# Fitting a helical minibinder to a Heliobacterium Spo0A homolog

A methionine juts from the start of a helix on the stage 0 sporulation protein A homolog of Heliobacterium, at one end of a strip of leucines and isoleucines bordered by lysines. An 83-residue minibinder was set against this strip and edited, each mutant being made from the best design so far, the incumbent. All structures were modelled and all effects on binding estimated from them, with nothing tested by experiment.

Target sequence, possibly a single domain: MGTSSDKKSENGKTIIQTDNSSVTVLLVEDNLMNQKLMKILLNKLGYKVDCVNNGLESLTAVTEHQYSLILMDIQMPIMDGLEATRNIRKNEHQYVKNTPIIAVSANRMDEYRDRCFAAGMNDYISKPIEIDELKTKLNYFLSKNCA

Starting binder: SLAERAKRALIRFARQAARRFRDVGDPDLAYDFFQFFELAYELLEDYSRSSSEEEVRELARELIREFDEALEEMIEEARRRRQ

Structure prediction before any mutation:
Amino acid sequence: MGTSSDKKSENGKTIIQTDNSSVTVLLVEDNLMNQKLMKILLNKLGYKVDCVNNGLESLTAVTEHQYSLILMDIQMPIMDGLEATRNIRKNEHQYVKNTPIIAVSANRMDEYRDRCFAAGMNDYISKPIEIDELKTKLNYFLSKNCA
Amino acid sequence: SLAERAKRALIRFARQAARRFRDVGDPDLAYDFFQFFELAYELLEDYSRSSSEEEVRELARELIREFDEALEEMIEEARRRRQ
């Protein structure tokens, strides 16, 4: 059994190491202004970002590109973030199946947080997003250079 | 300071945006705008603590440009739905 550099995630956690090129984050968000703002923020933190508008589009995106992490808004039309996460966790490819997923939600209730983890999400951020919290959680799951 | 001028530019954009979505009469745009302004202002504040004044000014311009384009599209969509 080999630990290959082709697989970056194991047991749902990203091994911290110096990246050779780029880290790409998938942002799943149905609000265009939030997409633009988050893309600017994540770019300033050193990440490349792809955006999709709902959970169904996220399922297509993960089959077309290898993402280091997914920021998944929960409440979206067409397919919400919980359903999208469950489907990603059923994917046949281990890299897709094990991609870190951080939930982003306005709901602060503990029971709602528990549903996110039960669906297979790795962490949870409440809105309004606090930038220091976002930085800390992204750094935990991703290797990144500090500027 | 340049940082203060960058923040004032964001506030002026906020006032322009408020006038534009008021003309459309779409309360969802108002809600989205306040969410945008809060986070954009926080981002600008956070960035100003670790970046040069020129970099802060560039961020403010980028925020305004990208959001102005998105706002125009959202206003057009809202108008088409109300016709």

Initially, the binder's helix 2 covered target Leu37, Leu41 and Ile131, while its helix 3 lay along target Met33, Lys36 and Ile40. Both helices reached target Lys44.

## The polar border of the strip

With Leu39Glu, predicted binding was essentially unchanged. Binder Leu39, on helix 2, had rested against target Leu37 and Ile131, whereas the glutamate only grazed Asn34 and Leu37. Binder Leu43 took up contact with target Leu37, perhaps compensating. The starting design remained the incumbent.

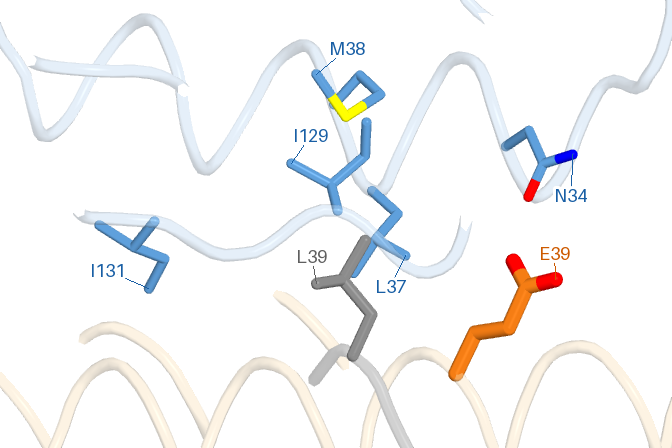
Leu39Glu near target Asn34, Leu37 and Ile131, with the old side chain gray, the new one orange and target residues blue. In every panel, a dashed line is a polar contact in that particular model; the text follows the consensus of the predictions, so the two can differ.

Glu42Ile/Glu73Arg was inferior by the score and was dropped. Binder Glu42 had leaned on target Ile131, and Glu73, on helix 3, had brushed target Leu32. The mutant could not be placed reliably, so there were no new contacts to explain the loss or assign it to either edit.

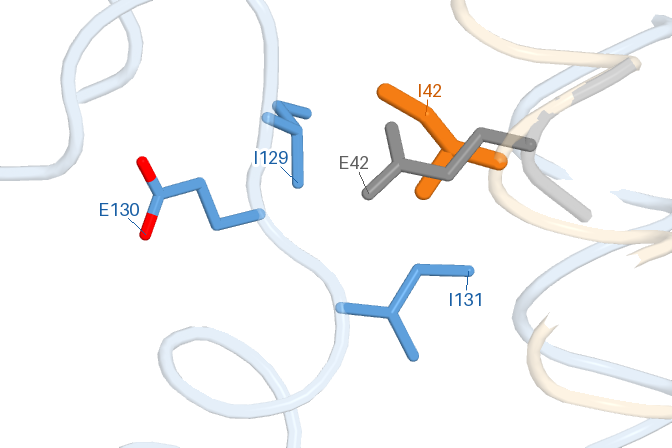
Glu42Ile beside target Ile129, Glu130 and Ile131.

Asp32Glu/Glu62Lys left predicted affinity about level and was not kept. Binder position 32 stayed in faint contact with target Asn31. The charge reversal at binder position 62 removed a salt bridge to target Lys44 but preserved packing on Ile40, suggesting that this ion pair contributed little. Exposed salt bridges often do little, since water solvates both partners well.

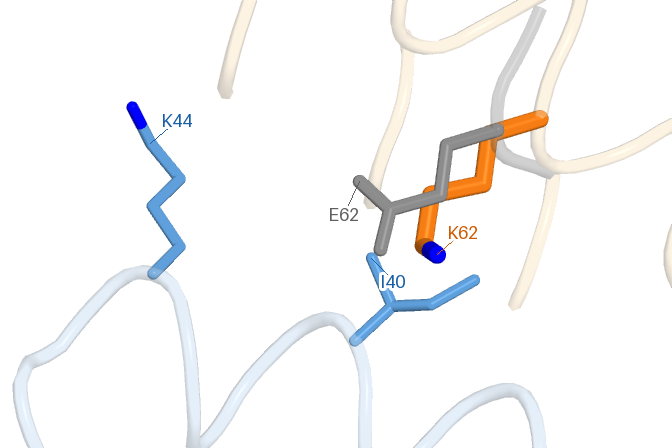
Glu62Lys with target Ile40 and Lys44.

## The hollow between Leu41 and Ile131

Predicted affinity increased with Leu43Phe/Asp46Trp, which became the incumbent. Binder Leu43 had touched target Leu41 and Ile131; the phenylalanine kept both and added Ile40 and Lys44. Binder Asp46 had paired with target Lys135, but also sat near the like charge of Asp132. Tryptophan gave up the salt bridge, packed against target Leu45 and Ile131, and hydrogen-bonded to Asp132. Broader nonpolar coverage and relief of repulsion probably both helped, though the two edits were not separated.

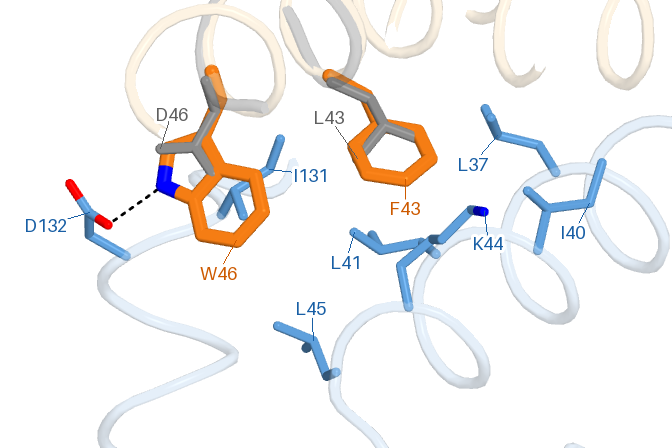
Leu43Phe/Asp46Trp among target Ile40, Leu41, Lys44, Leu45, Ile131 and Asp132.

Phe36Leu/Leu39Glu/Glu62Phe was expected to be a much weaker binder, and the incumbent stood. Binder Phe36 had covered target Met33, Asn34 and Leu37, Leu39 had met Leu37 and Ile129, and Glu62 had rested on Ile40. No trustworthy pose emerged. Shrinking the ring and charging its neighbour may have stripped too much nonpolar surface from one turn of helix 2, but the third edit could also have been responsible.

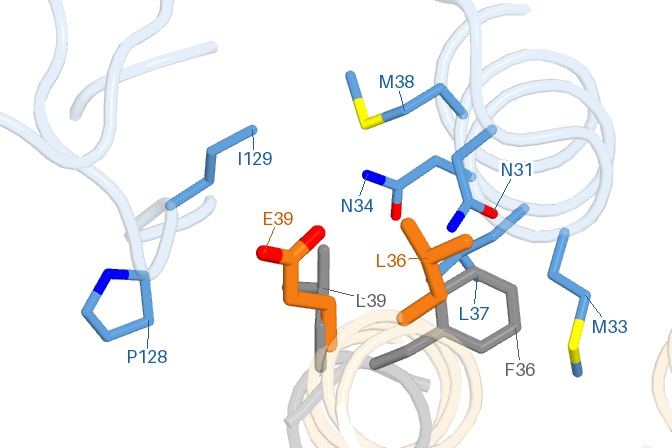
Phe36Leu/Leu39Glu laid onto the earlier design's pose, near target Met33, Asn34, Leu37 and Ile129.

Phe43Tyr lowered predicted affinity and was discarded. Where phenylalanine had spanned target Ile40, Leu41, Lys44 and Ile131, tyrosine met only Leu37 and Leu41. Binder Phe36 and Ala40 also lost touch with target Leu37. The likely difficulty was the hydroxyl, which is costly to bury without a partner and may have displaced the ring.

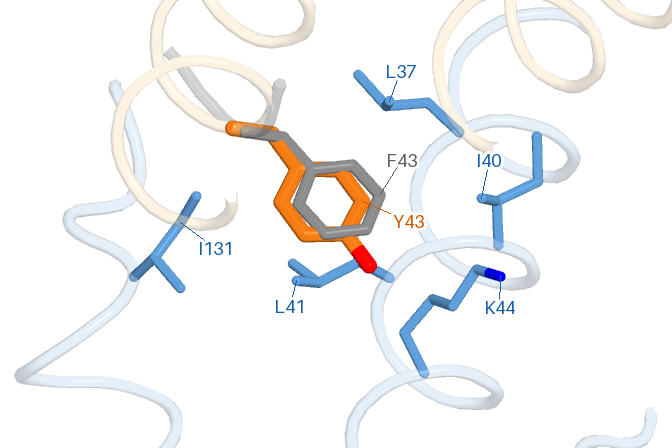
Phe43Tyr surrounded by target Leu37, Ile40, Leu41, Lys44 and Ile131.

## The asparagines and the Pro128 loop

Phe36Tyr/Tyr47Phe/Leu63Ile was superior by the score, and all three edits were carried forward. At binder position 36, tyrosine kept target Met33 and Asn34 and exchanged Leu37 for Asn31, a more polar setting that plausibly suited a hydroxyl. Binder Phe47 lay against target Lys44 as the tyrosine had. Binder Ile63 only skimmed target Leu37 and Ile40, where leucine had packed on Ile40, and binder Glu69 gained a salt bridge to target Lys36. No single edit could be credited.

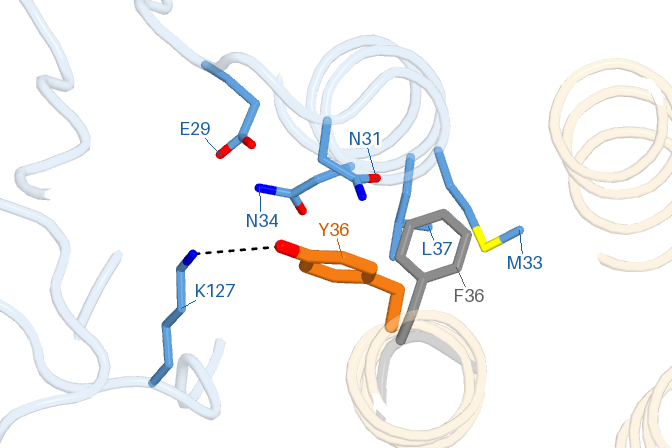
Phe36Tyr near target Asn31, Met33, Asn34 and Lys127.

Leu39Glu, made on this new background, improved predicted binding and entered the incumbent. The leucine had contacted target Leu37, while the glutamate lay against Pro128 in the neighbouring loop. Its carbon stem could cover the proline while leaving the carboxylate solvated, although the contacts did not fully explain the gain. The same edit had been neutral in the starting design, so its value evidently depended on the surrounding residues.

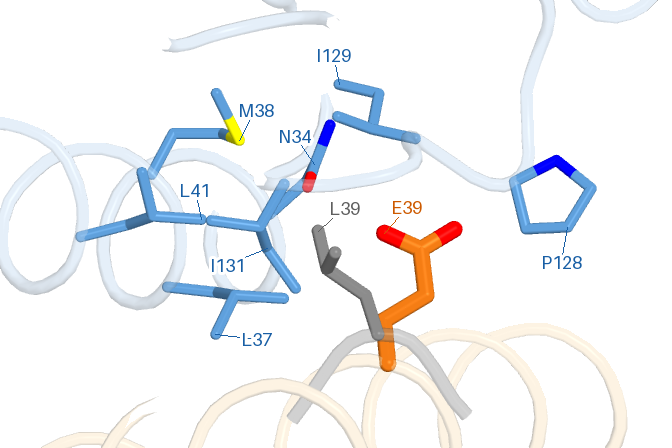
Leu39Glu between target Asn34, Leu37, Pro128 and Ile129.

Predicted affinity fell sharply with Phe43Tyr/Leu59Gln/Ile63Leu, which was rejected. Binder Phe43 had been seated on target Leu41, Lys44 and Ile131, whereas Leu59 and Ile63 on helix 3 made only glancing contacts around Ile40. The mutant's placement was too uncertain to interpret. Tyr43 was a suspect, having been unfavourable alone, but the helix 3 edits may have added to the loss.

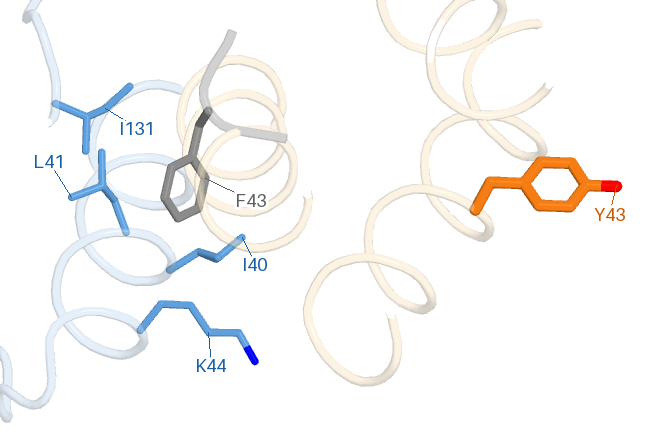
Phe43Tyr laid onto the earlier design's pose, with target Ile40, Leu41, Lys44 and Ile131.

Glu39Leu/Phe47Met/Leu59Lys was far inferior by the score and was not adopted. Binder position 39 returned from target Pro128 to Leu37, Met47 took the ring's place on target Lys44, and Lys59 packed on target Ile40, which leucine had scarcely reached. Despite new contacts elsewhere, binder Asp32 lost its hydrogen bond to target Asn31 and Trp46 its packing on Asp132. Undoing a favourable edit probably explained part of the drop, and losses at both ends of the contact suggested that helix 2 had shifted.

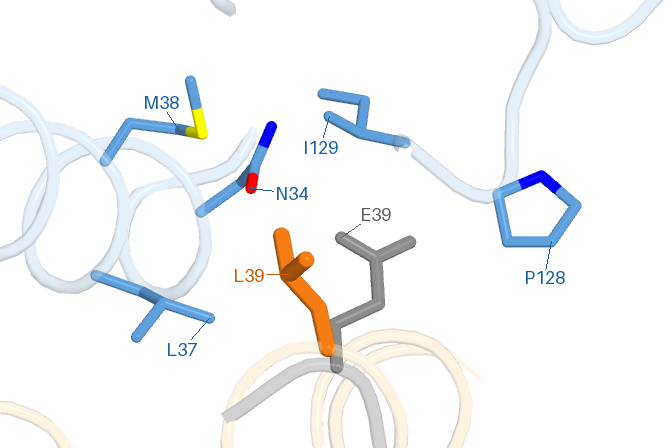
Glu39Leu near target Leu37, Pro128 and Ile129.

Tyr36Leu alone greatly reduced predicted binding, so the tyrosine stayed. Leucine still touched target Met33 and Asn34 but no longer reached Asn31. Again the hydrogen bond from binder Asp32 to target Asn31 vanished, as did the packing of Trp46 on target Asp132. A ring at position 36 seemed to help seat the whole helix, consistent with the earlier mutant carrying leucine there.

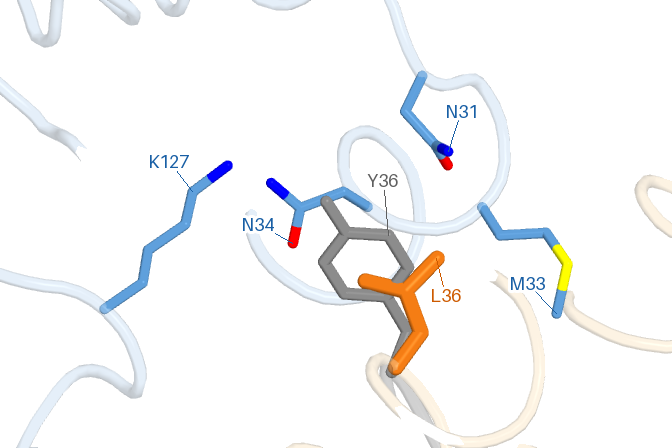
Tyr36Leu beside target Asn31, Met33, Asn34 and Lys127.

## Along helix 2 toward Lys44

With Pro27Arg, predicted affinity was lower, and the proline was retained. Neither residue made a persistent contact with the target, and the only difference was a new contact between binder Ala70 and target Lys36, which did not explain the result. Proline often suits the first turn of a helix, so the effect may have arisen within the binder.

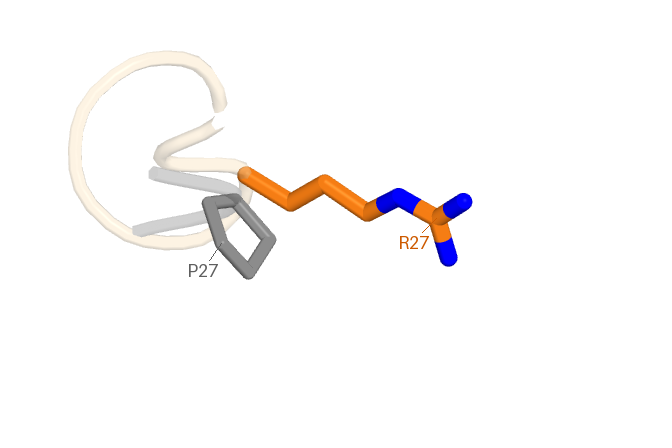
Pro27Arg, with the old binder laid onto the new pose and no target residue close enough to draw.

Phe43Val/Phe47Gln was expected to bind far more weakly and was set aside. Binder Val43 touched target Leu37, Leu41 and Ile131 but lost Lys44, and Gln47 merely grazed Lys44 and Ile131. Both phenylalanines had lain against that lysine, whose methylene chain offers a good surface for a ring. Removing them probably loosened helix 2, as binder Asp32 again lost its bond to target Asn31 and Trp46 its packing on Asp132.

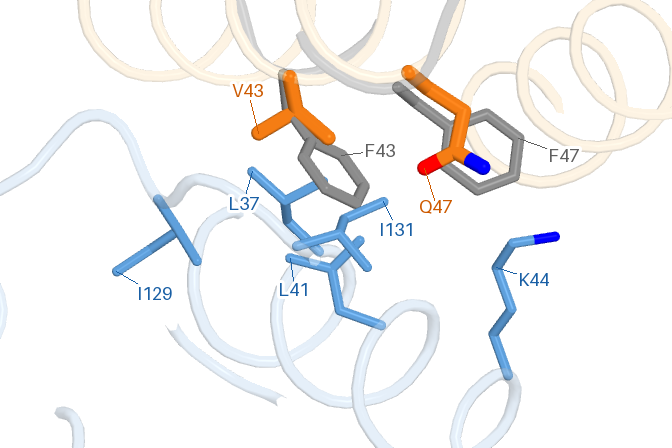
Phe43Val/Phe47Gln, with the old binder laid onto the new pose, near target Leu37, Leu41, Lys44 and Ile131.

## Met33 and the ends of the strip

For Phe47Glu/Phe67Ile/Leu71Thr, predicted affinity was much lower, and the incumbent was kept. Binder Phe47 had covered target Lys44; on helix 3, Phe67 had covered Met33 and Leu37, and Leu71 had met Met33. The model could not settle on a binding mode. Smaller, β-branched residues would be expected to enclose the methionine less well and favour a helix less, but their effect could not be separated from the loss of Phe47.

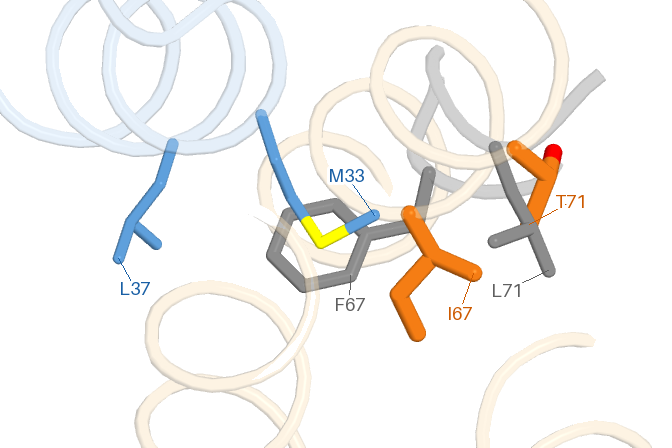
Leu71Thr/Phe67Ile laid onto the earlier design's pose, beside target Met33 and Leu37.

Asp32Gly/Glu39Arg/Trp46Leu brought a large decrease in predicted affinity and was abandoned. It replaced three contact residues along helix 2: Asp32, bonded to target Asn31; Glu39, on target Pro128; and Trp46, on target Leu45, Ile131 and Asp132. There was no dependable pose to inspect. Neither glycine nor leucine can make the side-chain hydrogen bond of the residue it replaced, though the cause remained unresolved.

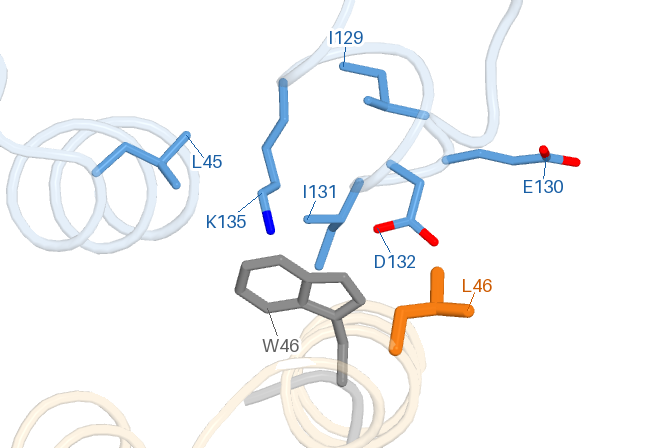
Trp46Leu near target Leu45, Ile131, Asp132 and Lys135.

Glu42Arg/Glu66Gly made no appreciable difference to predicted binding and was not carried forward. Binder Arg42 packed on target Pro128, where the glutamate had only brushed Ile131. Gly66 gave up the salt bridge to target Lys36 and the packing on Ile40. Either those contacts mattered little or the arginine offset their loss.

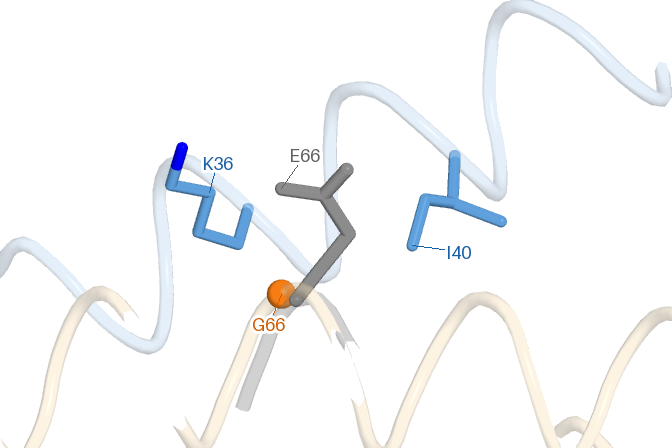
Glu66Gly opposite target Lys36 and Ile40.

## What the target asks of a binder

The best design carried Phe36Tyr/Leu39Glu/Leu43Phe/Asp46Trp/Tyr47Phe/Leu63Ile. Its interface was modelled with confidence, and its predicted affinity was far higher than that of the start.

Final binder: SLAERAKRALIRFARQAARRFRDVGDPDLAYDFFQYFEEAYEFLEWFSRSSSEEEVRELAREIIREFDEALEEMIEEARRRRQ

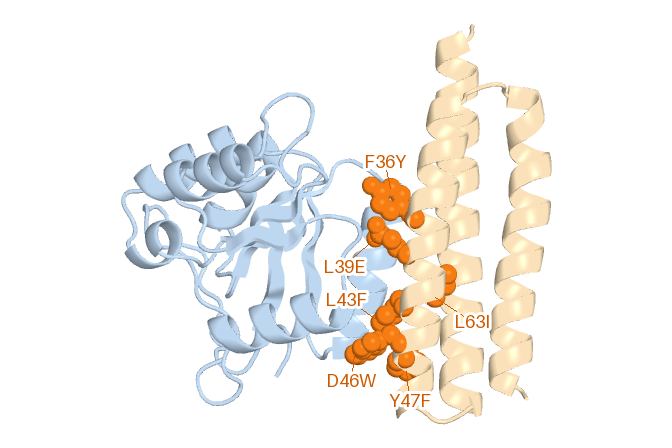
The final complex, with the target pale blue, the binder pale orange and side chains that differ from the start as orange spheres.

The predictions favoured a row of aromatics on the binder's helix 2: Tyr36 against target Asn31, Met33 and Asn34; Phe43 between Leu41, Lys44 and Ile131; Trp46 over Leu45 and Ile131, bonding to Asp132; and Phe47 along Lys44. Single edits supported positions 36 and 43, while the case for 46 and 47 rested on combined ones. With those rings present, binder Glu39 beside target Pro128 was preferred to leucine. Binder Phe33, Phe67, Leu71 and Met74 formed a nonpolar cover for target Met33, though none was tested alone.

The modelling argued against smaller side chains in place of the rings, a hydroxyl at binder position 43, and arginine in place of binder Pro27. Salt bridges from binder positions 62 and 66 to the target's flanking lysines appeared more negotiable than close packing along the strip.